# Editing a minibinder against a Sphingobacterium lipocalin-like protein

The target is a lipocalin-like domain-containing protein from Sphingobacterium, possibly represented here by a single domain. The site spans several strands and their neighbouring loops.

Target sequence: MTSLKNEIVGSWKLLSYIEIPVGGDDYQFPLGQKPKGILILSPDGFMSVQIAVNTSSRYENEDRFSVSDSDLAARAKQYIAFSGTYTIDSEYSRVTYNIITSLHPNWEGEKQVRKMDFEKDIMYQKSVDPVLSGGQFVHVYMTWQRVHKTEEIEAESEEFSRGFGFL

Starting minibinder, 78 residues: MIDKITREDFDELFDRFIWQFQSFKAKFRRNDTSLEELKKLMERFEKKAKKNGVSAEDFDKFKRIMKSMLREYEEDKQ

Predicted structure:
């Protein structure tokens, strides 16, 4: 059997991010319907992830220390970013992220456990434990697509920057 | 003959449906699939749910989500 670690290692671009309230029967797009993100899982056990609302808006001020508080707060709600180490539980098809650095400081020193499955170049992930989001407990569902070459990511970013939109 | 499934079995079917639908939606936005293929996915899931003895109440949960997602697909095809 191919090791789960060998399957998970690599670079992944986000395809979708949704939340479903525990016991609920509808889904939510807290990061919009077309979020962007990159997840990197290194062979030596480190991970880094950034997920963001996909927006063409820019700050009016180039100096990051001179951006208004309201703009900073709005963007922080649109962004997930953390890095740390990861471990694999092959018996239950789970990955545990041990978070060292996070945009949301309450996650630092915490663990996030994800159930996963694979279909060709797609990785599926779901939160194992409910997550508090928007005043309610939810499960987070994500899909990721493996990226084999940097040109694949750069071309999509270039198309977005030119206003082609997400396809 | 399986008349009922466990709550854990139902949760696994639900998770797989959600994951497959998310992947399909992303492919649709990239023009890698079609609305006809989405309808085939939903039909296949419905058959799998019936084969595994999903209760009418639990199946209604799937149906509501499927209807919501299908409506969203049709709005996005612009």
């Amino acid at each position: 059997m191919t090791s789960l670690k060998n399957e998970i290692v690599g670079s992944w671009k986000l395809l979708s991010y949704i939340e479903i309230p525990v016991g609920g029967d509808d889904y939510q797009f807290p990061l919009g319907q077309k979020p962007k993100g990159i997840l990197i899982l290194s062979p030596d056990g480190f991970m880094s992830v950034q997920i963001a609302v996909n927006t063409s808006s820019r700050y009016e001020n180039e100096d990051r220390f001179s951006v208004s508080d309201s703009d900073l707060a709005a963007r922080a709600k649109q962004y997930i970013a953390f890095s740390g180490t990861y471990t694999i539980d092959s018996e239950y098809s789970r990955v545990t992220y041990n978070i060292i650095t996070s945009l949301h400081p309450n996650w630092e020193g915490e663990k996030q456990v994800r159930k996963m499955d694979f279909e060709k170049d797609i990785m599926y992930q779901k939160s194992v434990d409910p997550v508090l989001s928007g005043g309610q407990f939810v499960h987070v569902y994500m899909t990721w697509q493996r990226v084999h070459k940097t040109e694949e990511i750069e071309a999509e970013s270039e198309e977005f920057s030119r206003g082609f939109g997400f396809l | 003959m399986i008349d009922k499934i466990t709550r854990e079995d139902f949760d696994e079917l639900f998770d797989r449906f959600i994951w497959q639908f998310q992947s399909f939606k992303a492919k649709f936005r990239r023009n890698d699939t079609s609305l006809e293929e989405l309808k085939k996915l939903m039909e296949r899931f419905e058959k799998k749910a019936k084969k595994n003895g999903v209760s009418a109440e639990d199946f209604d949960k799937f149906k509501r989500i499927m209807k919501s997602m299908l409506r969203e697909y049709e709005e996005d095809k612009q």

All structures and binding outcomes here are computed, not measured. The starting design has no reliably predicted position on the target. Each step edits the parent sequence, meaning the best binder so far, and is compared with it.

## Helices 1 and 3

Step 1. Is the combination of p.Phe21Tyr, p.Ser68Lys and p.Asp76Leu deleterious to predicted binding?

Prediction: No, it is advantageous, and all three edits carry forward. The binder now takes a defined position, with Tyr21 in helix 1 against target Ile18. In helix 3, binder Lys68 forms a salt bridge with target Asp26, which serine could not do, and both touches target Tyr27 and hydrogen-bonds to its backbone. Binder Leu76 has no lasting partner. No single edit can be credited.

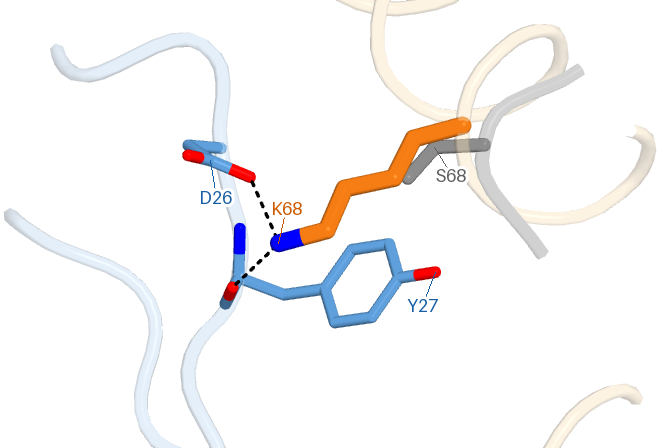
The p.Ser68Lys edit, with the old side chain gray, the new one orange, and target Asp26 and Tyr27 blue. Throughout, dashed lines are the polar contacts of just the one model drawn; a bond that most other predictions lack is treated as absent in the text.

Step 2. True or false: p.Lys61Arg with p.Glu72Arg strengthens modelled binding.

Prediction: True, binding improves, and both edits are kept. Binder Arg61 retains lysine's contacts with target Gly24 and Asp25, reaches Gly23 and hydrogen-bonds to the Gly24 backbone. Binder position 72 trades target Tyr27 for a hydrogen bond to Gln33. Elsewhere some contacts lapse, while binder Gln20 and Lys27 engage target Glu119. Extra positive charge may suit the acidic loop nearby.

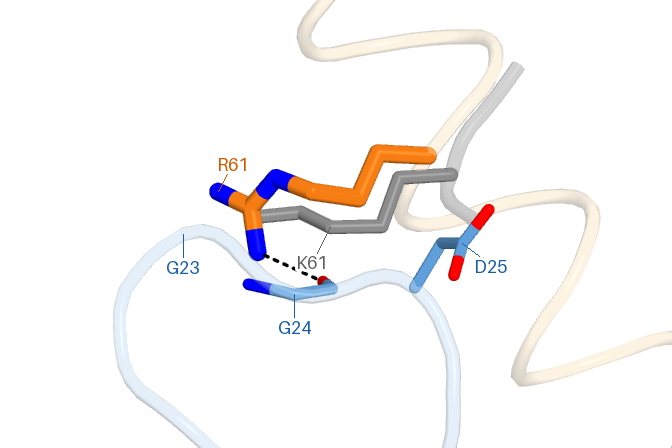
The p.Lys61Arg edit beside target Gly23, Gly24 and Asp25.

Step 3. Does p.Trp19Phe with p.Met69Ala reduce predicted binding?

Prediction: Yes, greatly, and the parent sequence stays. Binder Trp19 lies against target Lys115, Tyr124, Gln125, Lys126 and Tyr141 and hydrogen-bonds to the Gln125 backbone, while binder Met69 rests on target Tyr27. With both side chains shrunk, no dependable complex emerges.

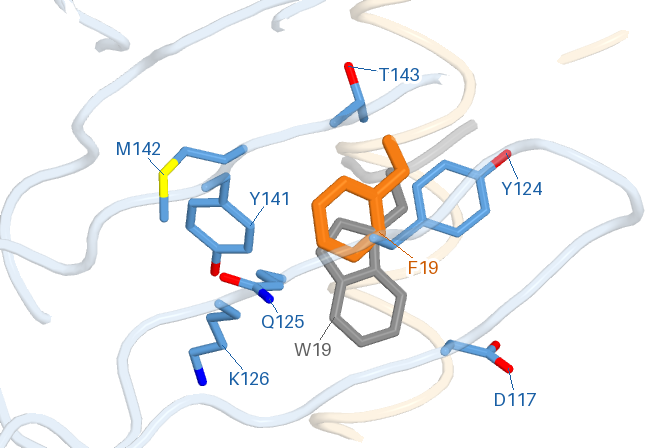
The p.Trp19Phe edit near target Tyr124, Gln125, Lys126 and Tyr141.

Step 4. Does a variant with p.Trp19Phe, p.Ala26Val and p.Arg64Lys lose or gain predicted affinity?

Prediction: It loses a great deal and is dropped. In the parent sequence, Trp19 sits on the target's strands, Ala26 grazes target Leu15, and Arg64 forms a salt bridge with target Asp25. The variant cannot be placed reliably, so its contacts cannot show which edit is responsible.

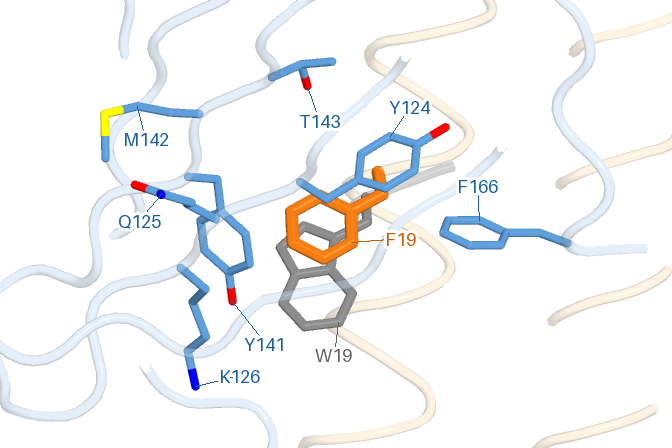
The p.Trp19Phe edit with target Tyr124, Gln125, Tyr141 and Thr143.

## Around target Tyr27 and Phe29

Step 5. How would you characterise the computed effect of p.Met69Asp?

Prediction: Unfavourable: binding suffers, so methionine stays. Aspartate hardly reaches target Tyr27, and the binder shifts. Despite some new contacts, binder Gln20 loses its hydrogen bonds to target Glu119 and Tyr124, and binder Tyr21 leaves target Ile18. A short, charged side chain probably covers an aromatic ring less well than methionine.

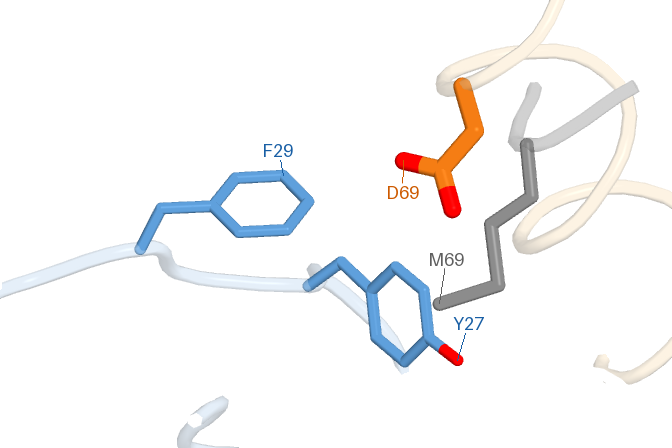
The p.Met69Asp edit near target Tyr27 and Phe29, with the old binder laid onto the new pose.

Step 6. Does predicted binding survive p.Lys25Val intact?

Prediction: Yes, and it improves, so valine carries forward. Lysine only brushes target Lys34, and valine only brushes target Phe29, but the binder moves. Its Tyr21, Ser23 and Arg29 gain contacts with target Tyr27, Tyr124 and Lys34 respectively, while its Gln20 and Lys27 lose polar links. Removing a positive charge near target Lys34 may permit this arrangement.

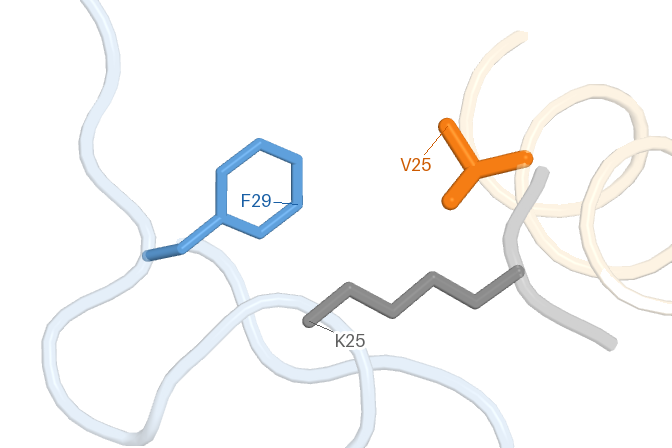
The p.Lys25Val edit near target Phe29, with the old binder laid onto the new pose.

## The strand surface and the glycine loop

Step 7. Is p.Trp19Phe alone deleterious to modelled binding?

Prediction: Yes, severely, and tryptophan stays. Phenylalanine still meets target Tyr124, Gln125, Lys126 and Tyr141, but loses Lys115 and the hydrogen bond to the Gln125 backbone. In this parent sequence, tryptophan's larger ring and its NH donor appear to matter.

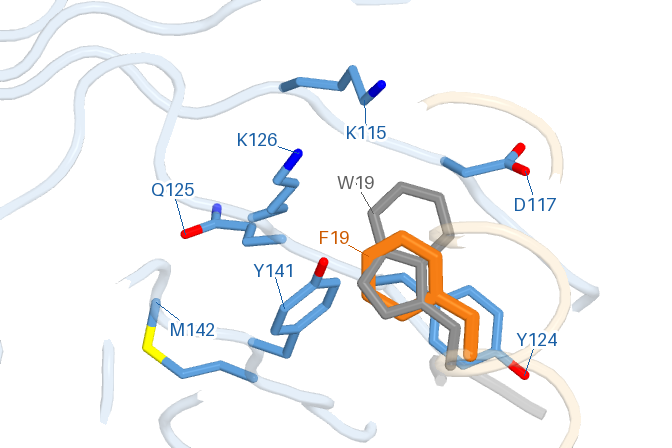
The p.Trp19Phe edit among target Lys115, Tyr124, Gln125, Lys126 and Tyr141.

Step 8. True or false: p.Arg61His strengthens predicted binding.

Prediction: False; binding gets much weaker, and arginine stays. Histidine keeps the backbone hydrogen bond to target Gly24 but misses Gly23. Binder Trp19 and Arg64 also lose packing against target Tyr141 and Asp25 respectively. Shorter and mostly uncharged, histidine probably holds this acidic loop less well.

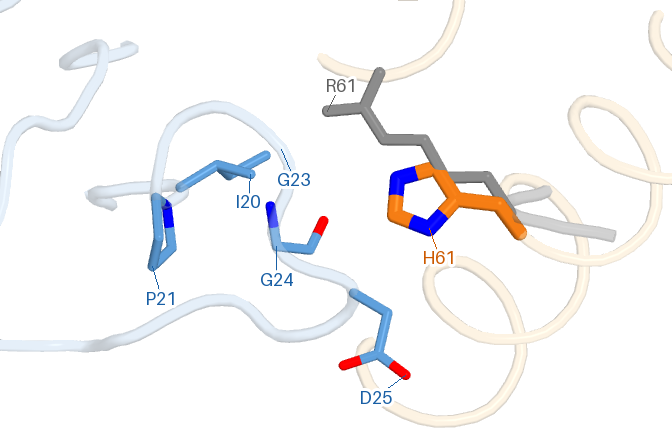
The p.Arg61His edit beside target Gly23, Gly24 and Asp25.

Step 9. Does p.Ile18Tyr reduce computed binding?

Prediction: Yes, sharply, and the edit is dropped. Binder Ile18 nestles against target Ile20 and Tyr141, whereas the tyrosine variant finds no convincing position. Its bulky ring and polar hydroxyl may not fit this hydrophobic patch.

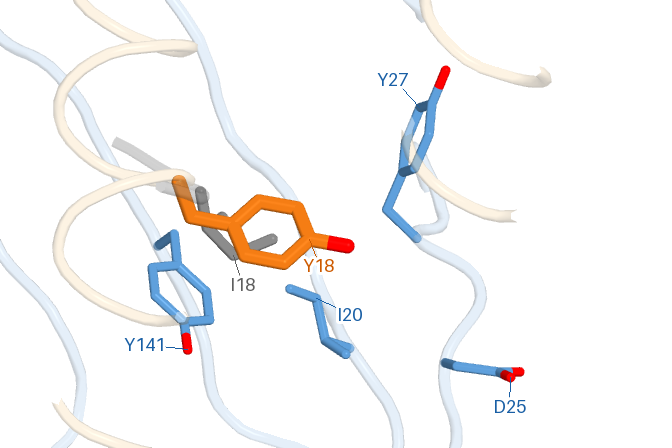
The p.Ile18Tyr edit with target Ile20, Asp25, Tyr27 and Tyr141.

Step 10. Does the p.Asp15Val variant lose or gain expected affinity?

Prediction: It loses heavily, so aspartate stays. Binder Asp15 forms salt bridges with target Lys115 and Lys126 and a hydrogen bond with Tyr141. Valine's side chain can do neither, which plausibly explains why the complex becomes uncertain.

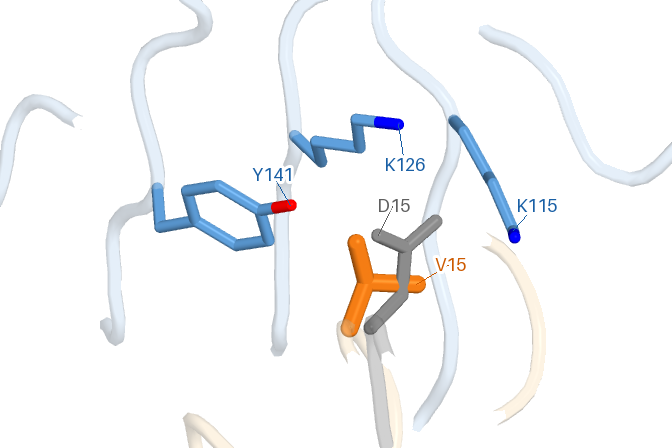
The p.Asp15Val edit near target Lys115, Lys126 and Tyr141, with the variant laid onto the earlier design's pose.

Step 11. What is the modelled effect of combining p.Trp19Phe, p.Gln20Ala and p.Arg64Lys?

Prediction: Very unfavourable: binding suffers, and none is kept. Binder Gln20 now only skims target Glu119, whereas binder Trp19 holds the strands and Arg64 pairs with target Asp25. The variant has no trustworthy placement. Step 7 suggests that losing tryptophan accounts for much of the decline.

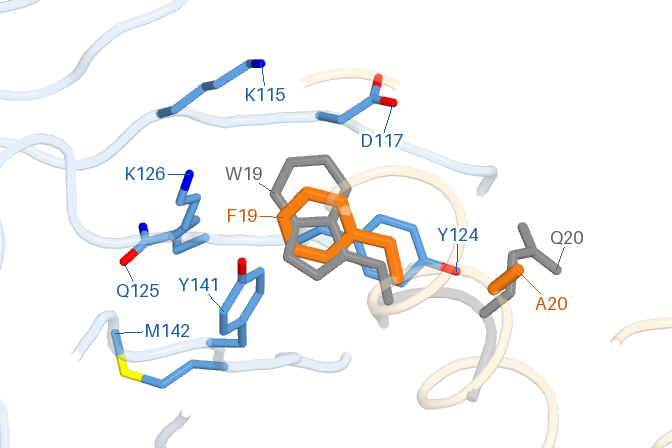
The p.Trp19Phe and p.Gln20Ala edits near target Lys115, Tyr124, Gln125 and Tyr141.

## Target Gln33 and the acidic loop

Step 12. Does predicted binding survive p.Leu76Glu intact?

Prediction: No, it weakens, and leucine stays. Binder Leu76 by now touches target Gln33, and glutamate keeps that contact and adds a hydrogen bond. Binder Arg16 and Lys68 also gain contacts, but binder Phe14 leaves target Ile20 and binder Tyr21 leaves target Tyr27. Those losses may outweigh the gains.

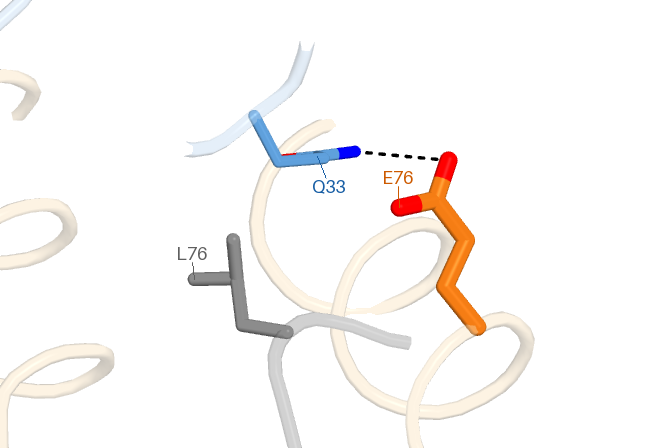
The p.Leu76Glu edit beside target Gln33, with the old binder laid onto the new pose.

Step 13. Is p.Arg29His deleterious to computed binding?

Prediction: No, it is highly advantageous and joins the parent sequence. Like arginine, histidine lies against target Gln33 and Lys34. A hydrogen bond to Gln33 replaces arginine's bonds to the target backbone at Leu15 and Gln33. Binder Arg61 gains a hydrogen bond to the target Gly23 backbone, while several other contacts disappear. The compact ring may fit better beside a lysine than positively charged arginine does, but the contacts do not explain so large a gain.

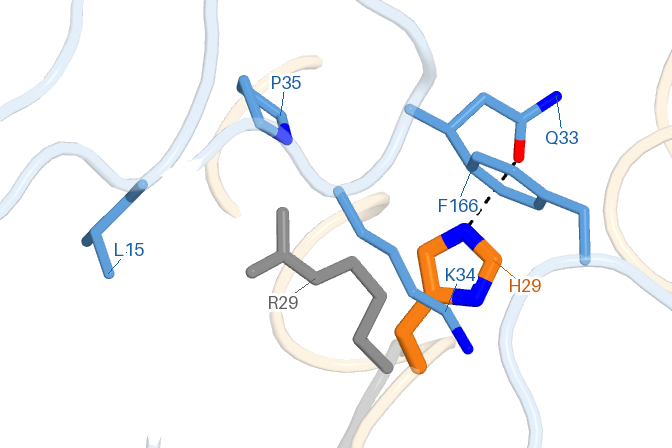
The p.Arg29His edit with target Leu15, Gln33 and Lys34.

Step 14. True or false: p.Lys68Tyr strengthens modelled binding.

Prediction: False; binding gets far weaker, and lysine stays. Binder Lys68 now makes a salt bridge with target Asp25 and a hydrogen bond to its backbone. Tyrosine touches target Asp25 and Asp26 but makes neither bond, suggesting that packing cannot replace positive charge here.

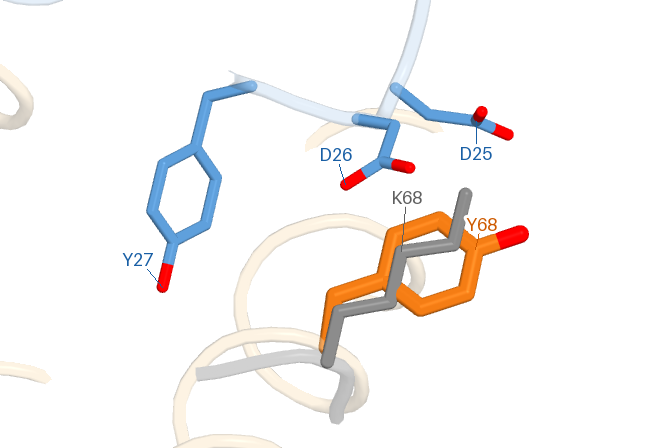
The p.Lys68Tyr edit beside target Asp25, Asp26 and Tyr27.

Step 15. Does p.Arg64Lys reduce predicted binding?

Prediction: No, binding roughly holds, though the edit is not adopted. Lysine still touches target Asp25 but lacks arginine's salt bridge. That bridge seems dispensable here, perhaps because the positive charge remains nearby.

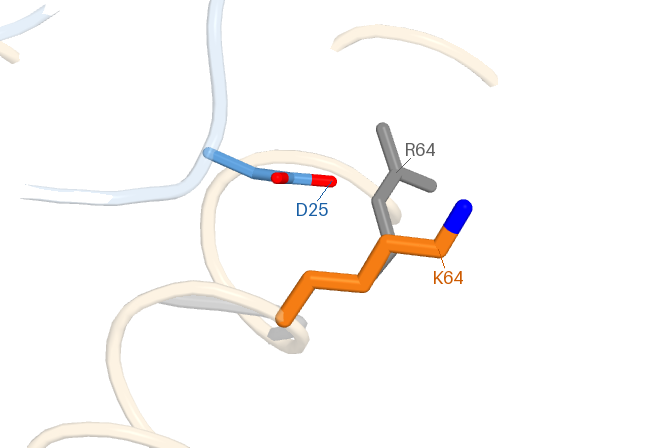
The p.Arg64Lys edit beside target Asp25.

## The binder's N-terminal loop and helices 1 and 2

Step 16. Does the p.Lys4Tyr variant lose or gain modelled affinity?

Prediction: Neither to any clear degree, so the parent sequence stays. Neither residue makes lasting target contact from this binder loop, which fits the neutral outcome despite some rearranged contacts at binder Trp19 and Lys68.

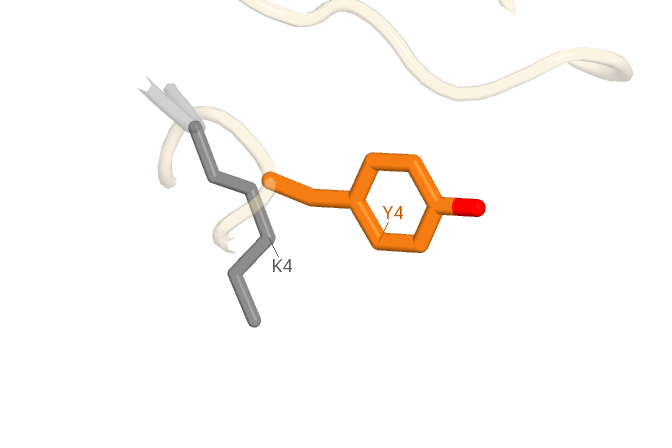
The p.Lys4Tyr edit, with no target residue close enough to draw.

Step 17. How would you characterise the computed effect of p.Trp19Phe with p.Ala26Val?

Prediction: Neutral: binding is essentially unaltered, and neither edit is kept. Binder Phe19 retains target Tyr124, Gln125 and Tyr141 but loses Lys115, Lys126 and the backbone hydrogen bond. Binder Asp15 and Arg16 lose salt bridges to target Lys115 and Asp117 respectively. Binder Val26, however, settles against target Leu15, which alanine scarcely reaches, and may compensate. This is uncertain: valine brings no rescue in step 4, and the parent sequence has gained His29 since step 7.

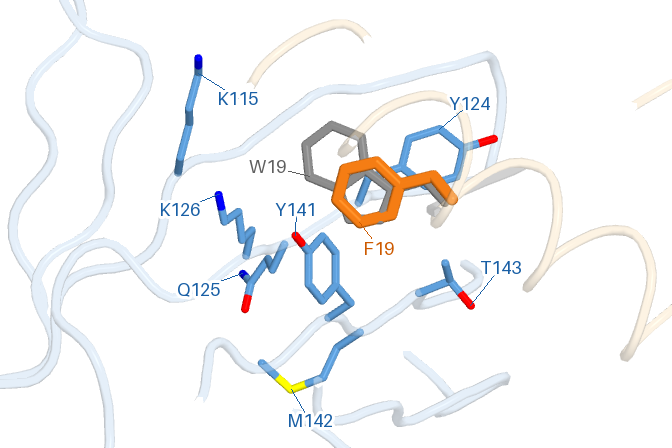
The p.Trp19Phe edit near target Lys115, Tyr124, Gln125, Lys126 and Tyr141.

Step 18. Does predicted binding survive p.Trp19Phe, p.Glu37Asp and p.Arg64Lys intact?

Prediction: No, it weakens greatly, and the edits are dropped. The binder can no longer be positioned with confidence. Its Glu37, in helix 2, has no stable target partner to lose, and p.Arg64Lys alone is neutral. Losing Trp19's hold on the target strands is the likeliest cause, although the edits may act jointly.

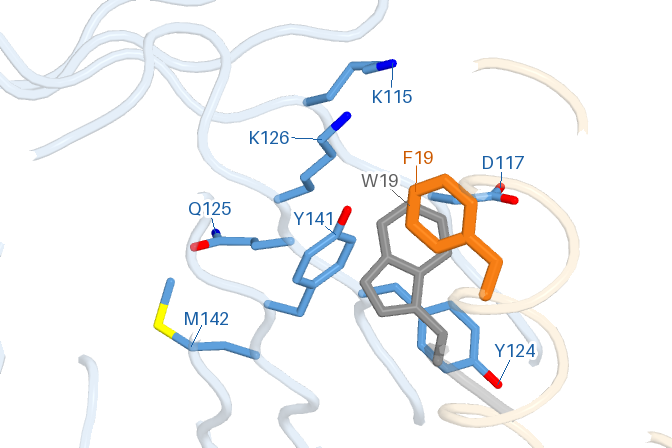
The p.Trp19Phe edit with target Lys115, Asp117, Tyr124, Gln125 and Tyr141.

## The whole interface

The best design comes from step 13 and carries p.Phe21Tyr, p.Lys25Val, p.Arg29His, p.Lys61Arg, p.Ser68Lys, p.Glu72Arg and p.Asp76Leu. Its interface is confidently modelled, and it is predicted to bind far better than the start.

Final sequence: MIDKITREDFDELFDRFIWQYQSFVAKFHRNDTSLEELKKLMERFEKKAKKNGVSAEDFDRFKRIMKKMLRRYEELKQ

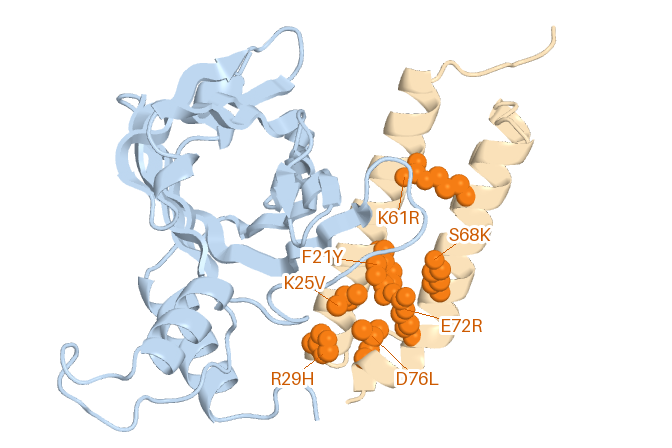
The final complex, with the target pale blue, the binder pale orange and side chains that differ from the start as orange spheres.

Along binder helix 1, the predictions favor an acid at 15 for target Lys115 and Lys126, a modestly sized hydrophobic residue at 18 for target Ile20 and Tyr141, and tryptophan at 19 for broad packing and a backbone hydrogen bond. Farther along, they favor valine at 25 near target Phe29 and histidine at 29 near target Gln33 and Lys34 over long, basic side chains.

Along helix 3, they favor positive charge facing the target loop from Gly23 to Asp26, especially binder Arg61 and Lys68, accompanied by Arg72 and either arginine or lysine at 64. Target Tyr27 is covered by binder Tyr21, Ile65 and Met69. The changes to avoid, by these predictions, are acids at binder positions 69 and 76, tyrosine at 18 or 68, histidine at 61, valine at 15 and, in most backgrounds tried, phenylalanine at 19.